Scientist: The target is a DUF1367 family protein, possibly a single domain of it: MTKLVLTRSEEGKLCGLDAKAERAYAKFKAAVSKLMPGETLAFSYRLPRSPKHHAYFFKKLSVLLERQEVVRDMDKLREWLIVGAGFVDYYFGADGQMHAKPKSMAFDEMEETEFAELHRAVDEFLYTERAQAFLWPQLTPQQRWNCVESFMLEVQR

The starting design is a 67-residue minibinder: MSEQERLLAEARRLLREVYERKRRGEISYDEAVIEFVRIVAYFEIAGGDRINNRVLRKALREAIREL

This is the structural model for those sequences.
């Protein structure tokens, strides 16, 4: 089931947040236009995740991606951070072994309160020796801490 | 030392840390297994082509066996 995420264009028109959302919006509008007298269409809505908070988090990931070379792909870095921060779903694979996967950050699966908690946990994880040793294995502990502090300051700008 | 060797050594070091926490009574058997799986998962995610996942899963099985 596809969820509809709406925003307003620079011209003030209601539109989908991205290409997928535009398709969902078109389908919604078509469904509304087909209503016959006496028919109903039910829907619900949620308050949006903070766009500013969302953008800030992804700016942080972008800067981190540039500041280390162990994880070279944005999607992998994001997933690694989520798993490292403990936001994990465990399951048994077809091999009979336990596996872990990152929890979804999709707008339709994570609202602002949960997202804020995840962001806080990711920050905490980045300040751990474990995360720092992984990202900068060639550096000393002090150099690693300096990397994290410098990175966090840059992101705030 | 190759990047794979370094990553595997780091994974084994972290697994050993969890083992020691369990041995000291700081965490339970189930908690240690969960932590082992999480550690292996983020090496699997981050390592991509640079680490052999079969070797990672072997290390995981060995760590669980030693608990």
């Amino acid at each position: 089931m596809t969820k509809l995420v709406l925003t307003r264009s620079e011209e003030g028109k209601l539109c989908g947040l991205d290409a997928k959302a535009e398709r969902a919006y078109a389908k919604f509008k078509a469904a509304v236009s087909k209503l016959m007298p006496g028919e109903t269409l039910a829907f619900s809505y949620r308050l949006p995740r903070s766009p500013k908070h969302h953008a800030y988090f992804f700016k942080k990931l972008s800067v981190l991606l540039e500041r280390q070379e162990v994880v070279r792909d944005m999607d992998k870095l994001r997933e690694w951070l989520i798993v490292g921060a403990g936001f994990v779903d465990y399951y048994f694979g077809a091999d009979g072994q336990m596996h872990a996967k990152p929890k979804s950050m999709a707008f339709d699966e994570m609202e602002e309160t949960e997202f804020a908690e995840l962001h806080r946990a990711v920050d905490e994880f980045l300040y751990t020796e474990r995360a720092q040793a992984f990202l900068w294995p060639q550096l000393t502990p002090q150099q690693r801490w300096n990397c994290v502090e410098s990175f966090m300051l840059e992101v705030q700008r | 030392m190759s990047e794979q060797e370094r990553l595997l050594a780091e994974a084994r070091r972290l697994l050993r840390e969890v083992y020691e926490r369990k041995r000291r009574g700081e965490i339970s058997y189930d908690e240690a297994v969960i932590e082992f799986v999480r550690i292996v998962a983020y090496f699997e995610i981050a390592g991509g082509d640079r680490i052999n996942n079969r070797v990672l899963r072997k290390a995981l099985r060995e760590a669980i066996r030693e608990l």

How does it sit?

Colleague: Every structure and effect here is computed, and none rests on a binding measurement. The binder's second helix lies across the target, with I34 and V37 against the target's strand residues Y90 and M98, and Y42, F43, I45 and A46 on a helical patch around its W80, V83 and F134. The binder's R13 and E35 form salt bridges with the target's E129 and R130, and its R57 hydrogen-bonds to the target's Q97 and M98.

Scientist: What happens with I39->S/R57->L?

Colleague: Computed binding goes down, so the starting design remains the current lead. The binder's I39 only grazes the target's R130, whereas R57, in helix 3, makes hydrogen bonds that a leucine side chain cannot. That loss may matter, but the edits come together and the mutant has no reliable placement to inspect.

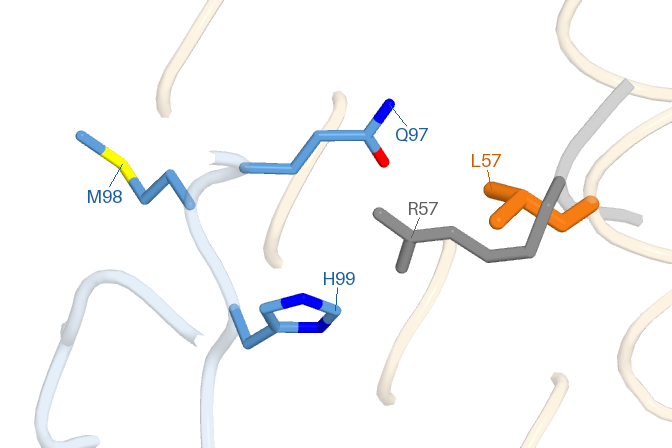
R57->L near the target's Q97, M98 and H99, with the old side chain gray, the new one orange and target residues blue. In every panel, a dashed line is a polar contact in that particular model; a bond that most other predictions lack is treated as absent in the text.

Scientist: And R6->H/Y42->S?

Colleague: This mutant lowers computed binding. In the current lead, R6 rests on the target's P137, and Y42 on its W80, V83, R130 and F134. Neither replacement holds a contact, and the binder sits differently. Serine is probably too small and polar for that patch, though R6->H could contribute.

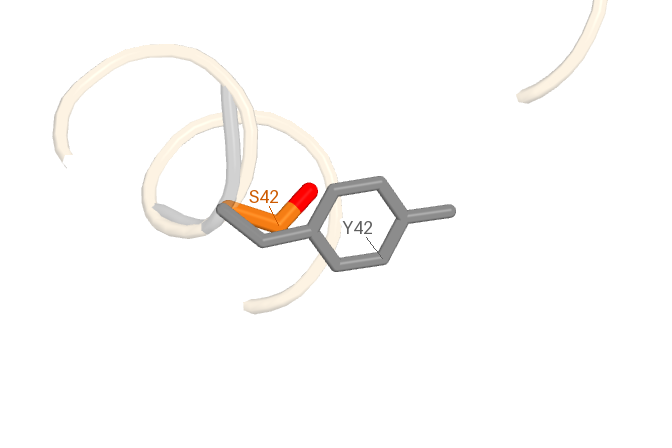
Y42->S, with the old binder overlaid on the new pose and no target residue near enough to draw.

Scientist: What about E35->L alone?

Colleague: Computed binding drops. The binder's E35 pairs with the target's positively charged R130, while the neutral leucine finds no lasting partner and the pose changes. The salt bridge likely helps position helix 2, and E35 stays.

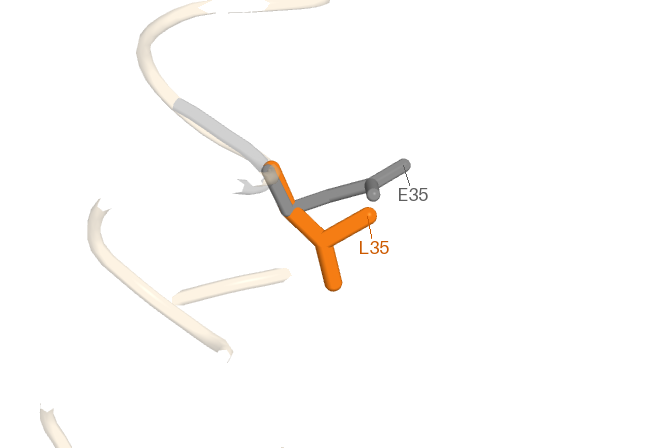
E35->L, with the old binder overlaid on the new pose and no target residue in range.

Scientist: What does G47->A do?

Colleague: Computed binding goes up, and this becomes the current lead. Neither residue steadily touches the target, and the binder's R50 stops packing against the target's V70, so contacts don't explain the gain. Alanine favors helices more than glycine does and may steady the end of helix 2.

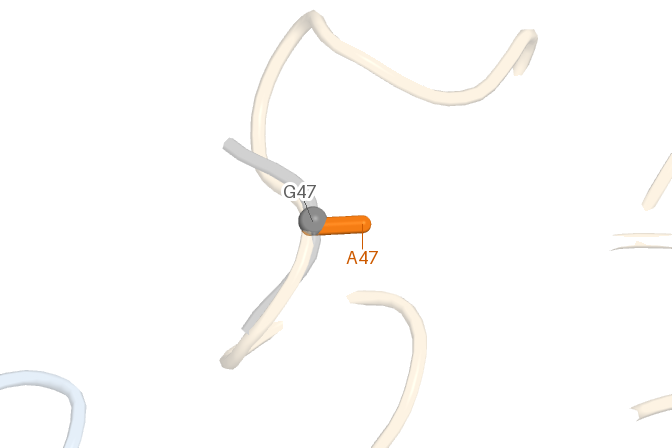
G47->A, with no target residue close enough to show.

Scientist: How does Y42->L fare?

Colleague: Computed binding falls sharply, and the edit is dropped. The tyrosine's packing on the target's W80, V83, R130 and F134 disappears, and the binder shifts to a pose where leucine has no stable contact. In this design, the smaller side chain seems unable to hold the original arrangement.

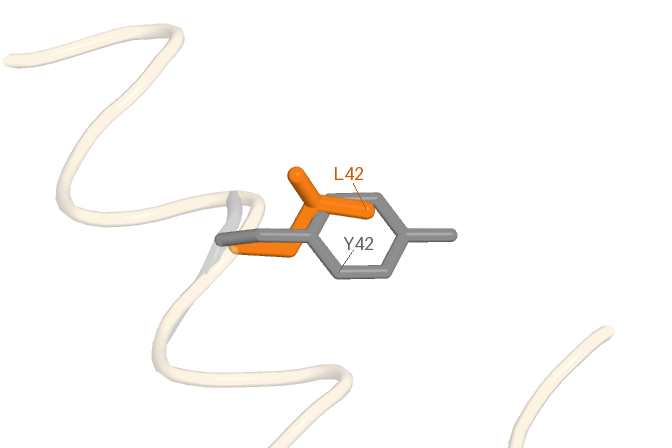
Y42->L, with the old binder superimposed on the new pose and no target residue nearby to draw.

Scientist: What about L14->F/A46->G?

Colleague: The pair raises computed binding and gives the new current lead. F14, in helix 1, lies on the target's R130 as leucine did. A46 packed against the target's W80 and F134, which glycine only brushes, along with V70 and V71. The binder also loses Y42's packing on R130 and a salt bridge from its E3 to the target's R72. Removing a methyl might let helix 2 settle differently, but neither edit is isolated.

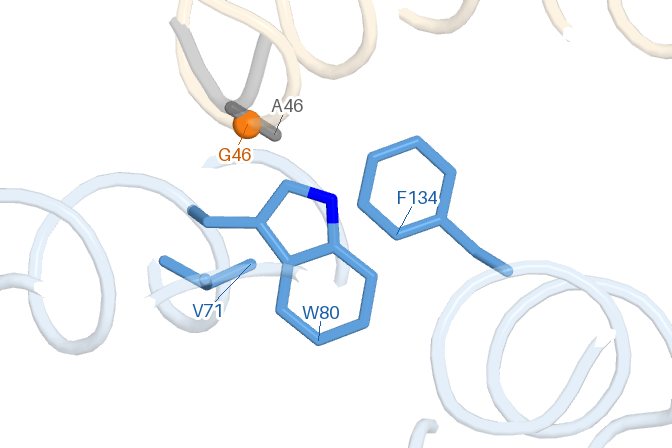
A46->G beside the target's V71, W80 and F134.

Scientist: And F43->V/A47->K?

Colleague: Computed binding goes down, so neither is kept. Valine still meets the target's F134, and lysine skims it as alanine did. The binder's F14 picks up the target's A133, while R38 loses V88. Valine offers less surface than phenylalanine and suits helices less well, which might be the cost, though lysine could share the blame.

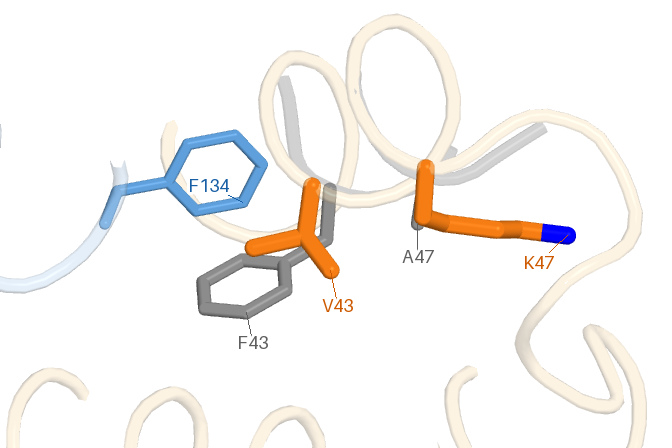
F43->V and A47->K with the target's F134.

Scientist: What comes of G46->Y/R57->L?

Colleague: A large drop in computed binding, leaving the current lead in place. G46 lies close to the target's V70, V71, W80 and F134, where tyrosine may not fit. Leucine also gives up R57's side-chain hydrogen bonds, which now involve the target's Q97 and H99. No trustworthy pose emerges, so both explanations are tentative.

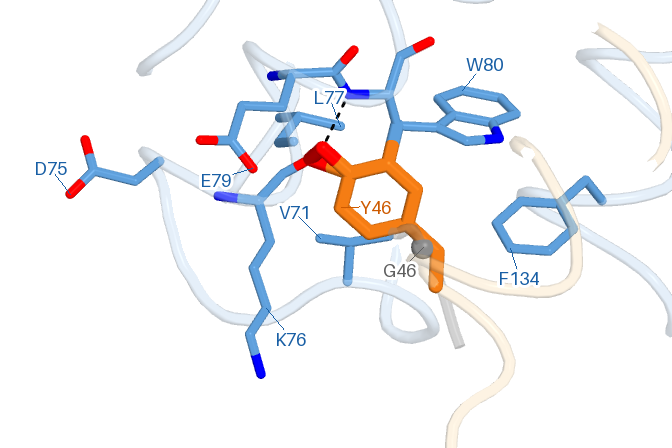
G46->Y among the target's V71, K76, E79, W80 and F134.

Scientist: What does I34->K do?

Colleague: It lifts computed binding and joins the current lead. Lysine keeps isoleucine's backbone hydrogen bond and packing with the target's Y90, but loses M98. The contacts don't account for the improvement. Perhaps this spot suits a chain that can lie along an aromatic ring while its charged tip reaches water.

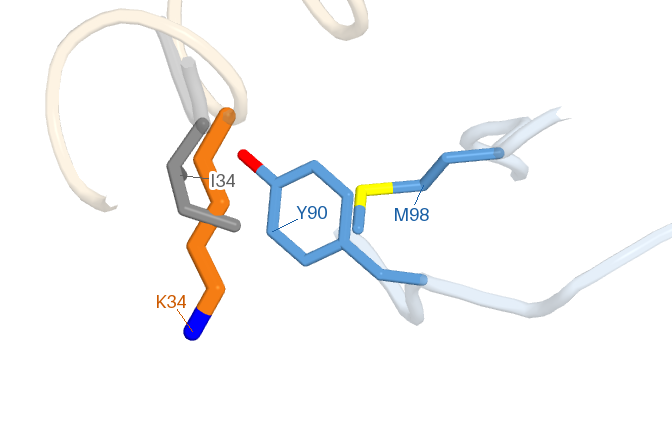
I34->K next to the target's Y90 and M98.

Scientist: And F36->M/Y42->L?

Colleague: Computed binding rises, and both edits enter the current lead. Neither residue at 36 has a steady target contact. L42 retains tyrosine's backbone hydrogen bond to the target's W80 and its packing on W80, V83 and F125, while giving up F134 and a hydrogen bond to R130's backbone. The same edit was very costly earlier, so its effect apparently depends on context. M36, the intervening edits, or both may let leucine fit.

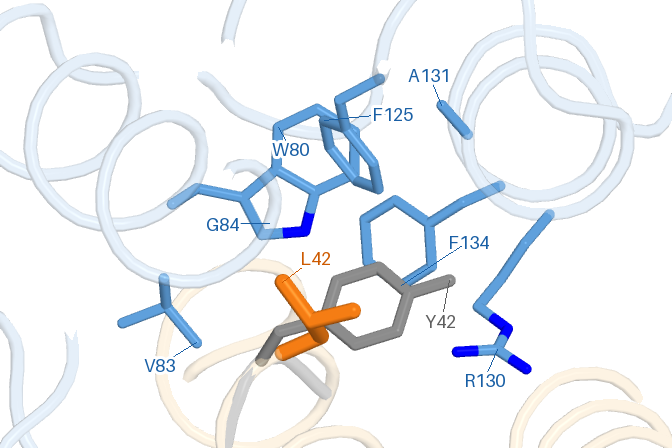
Y42->L amid the target's W80, V83, F125, R130 and F134.

Scientist: What about V37->S?

Colleague: Computed binding barely moves, so V37 stays. Serine keeps the target's Y90 and M98 but no longer reaches H99 or A100. Other contacts rearrange, possibly compensating: the binder's K34 gains M98, and its L60 takes over from R61 against the target's Q97.

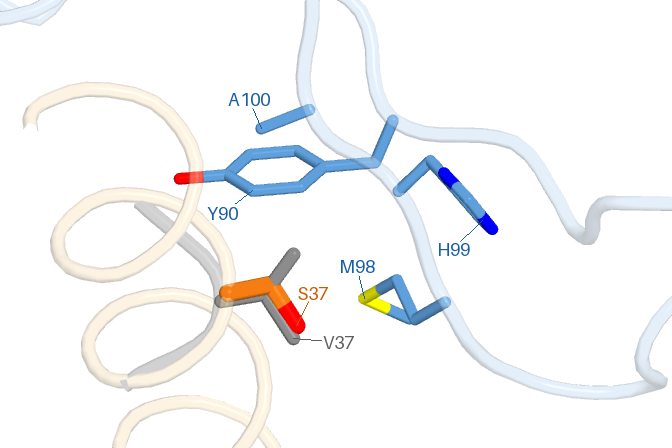
V37->S facing the target's Y90, M98, H99 and A100.

Scientist: And E10->D?

Colleague: Computed binding holds level, and the current lead stands. Both acidic residues only graze the target's A133 from helix 1, so shortening the side chain probably sacrifices little.

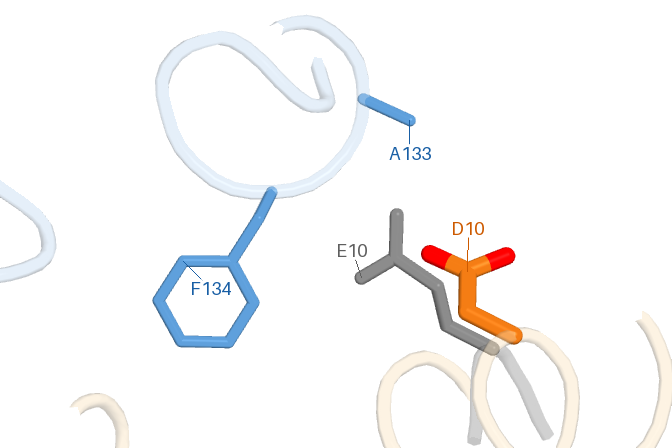
E10->D near the target's A133 and F134.

Scientist: How about R38->W/R50->I?

Colleague: There is no real change in computed binding, and neither is adopted. Tryptophan keeps the hydrogen bond to the target's V83 backbone, loses the one to G84, and trades packing on G86 and V88 for G84 and F125. In the binder's loop, isoleucine packs on the target's V70 and R72 but lacks arginine's bond to the V70 backbone. The edits remove positive charges near the target's R130 and R72, so reduced repulsion may offset the lost bonds.

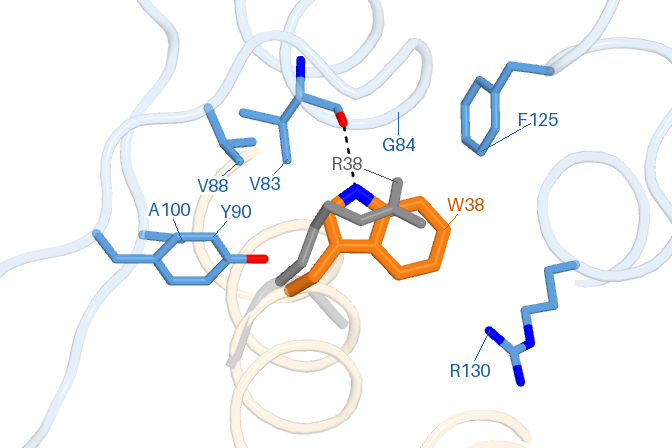
R38->W with the target's V83, G84, V88, F125 and R130.

Scientist: What happens with F14->L/R61->M?

Colleague: Computed binding stays about the same, as does the current lead. The binder's position 14 still rests on the target's R130, and methionine packs on Q97 as R61 did. Neither contact seems to need the original side chain.

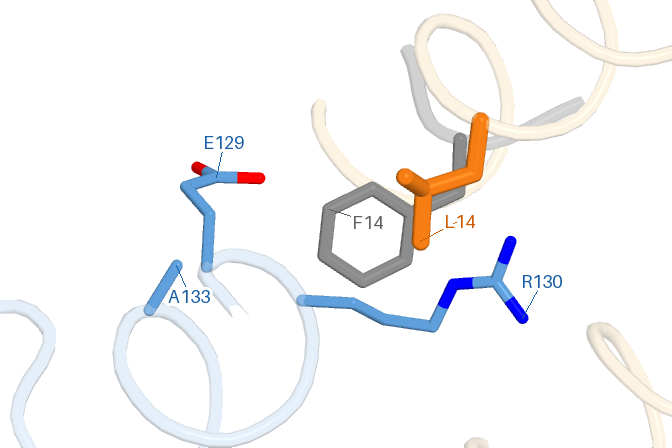
F14->L beside the target's E129, R130 and A133.

Scientist: And F14->L/R50->L?

Colleague: Computed binding is essentially unchanged, so these are left out too. L14 keeps the target's R130, while L50 lets go of V70 and R72. Escaping R72's like charge may balance losing the hydrogen bond to V70.

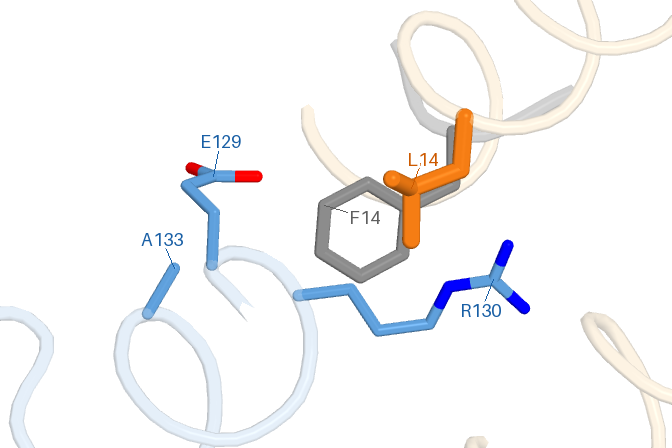
F14->L with the target's E129, R130 and A133.

Scientist: What does L7->M do?

Colleague: It leaves computed binding about level and isn't carried forward. A glancing contact from helix 1 moves from the target's F134 to V70, which suggests a peripheral position where either hydrophobic residue serves.

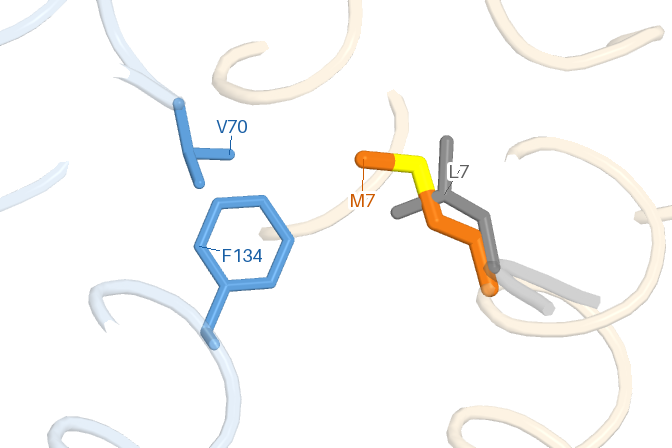
L7->M near the target's V70 and F134.

Scientist: And I39->V/R61->L?

Colleague: Computed binding shows little difference, and the current lead holds. The shorter valine only brushes the target's R130, where I39 packs against it, and leucine preserves R61's contact with Q97. Both positions appear to tolerate these substitutions.

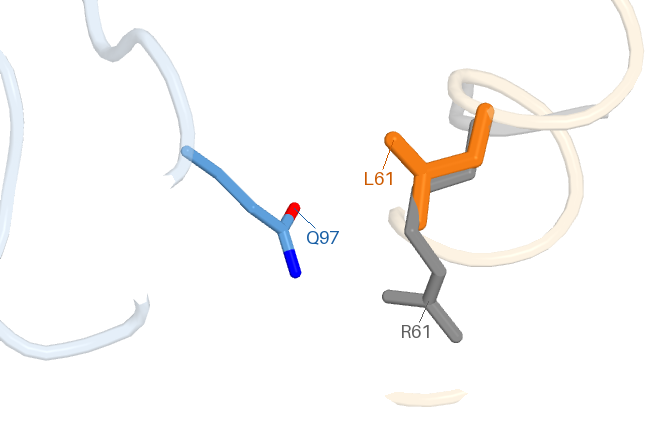
R61->L next to the target's Q97.

Scientist: Which design comes out best overall?

Colleague: The one carrying L14->F/I34->K/F36->M/Y42->L/A46->G/G47->A. Its computed binding is far above the starting design's, and its interface is predicted with confidence: MSEQERLLAEARRFLREVYERKRRGEISYDEAVKEMVRIVALFEIGAGDRINNRVLRKALREAIREL

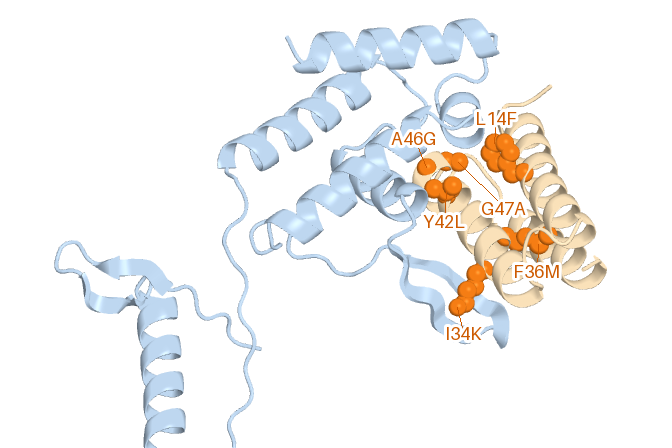
The whole final complex, with the target pale blue, the binder pale orange and side chains that differ from the start as orange spheres.

Scientist: So what does this target want from a binder?

Colleague: The predictions favor a helix that covers the target's hydrophobic W80, V83, F125 and F134 and extends to the strands around Y90. On the binder, that means hydrophobic residues at 42, 43 and 45, with leucine at 42 suitable only in the right context. They favor an acid at 35 opposite the target's R130, lysine over isoleucine at 34, and alanine over glycine at 47. A small residue at 46 and a hydrogen-bonding arginine at 57 also look preferable, though that evidence comes from paired edits.

The binder's positions 7, 10, 14, 37, 50 and 61 appear more forgiving. The predictions argue against removing the E35 salt bridge and, less certainly, against serine at 39 or 42, valine at 43, bulk at 46 and leucine at 57.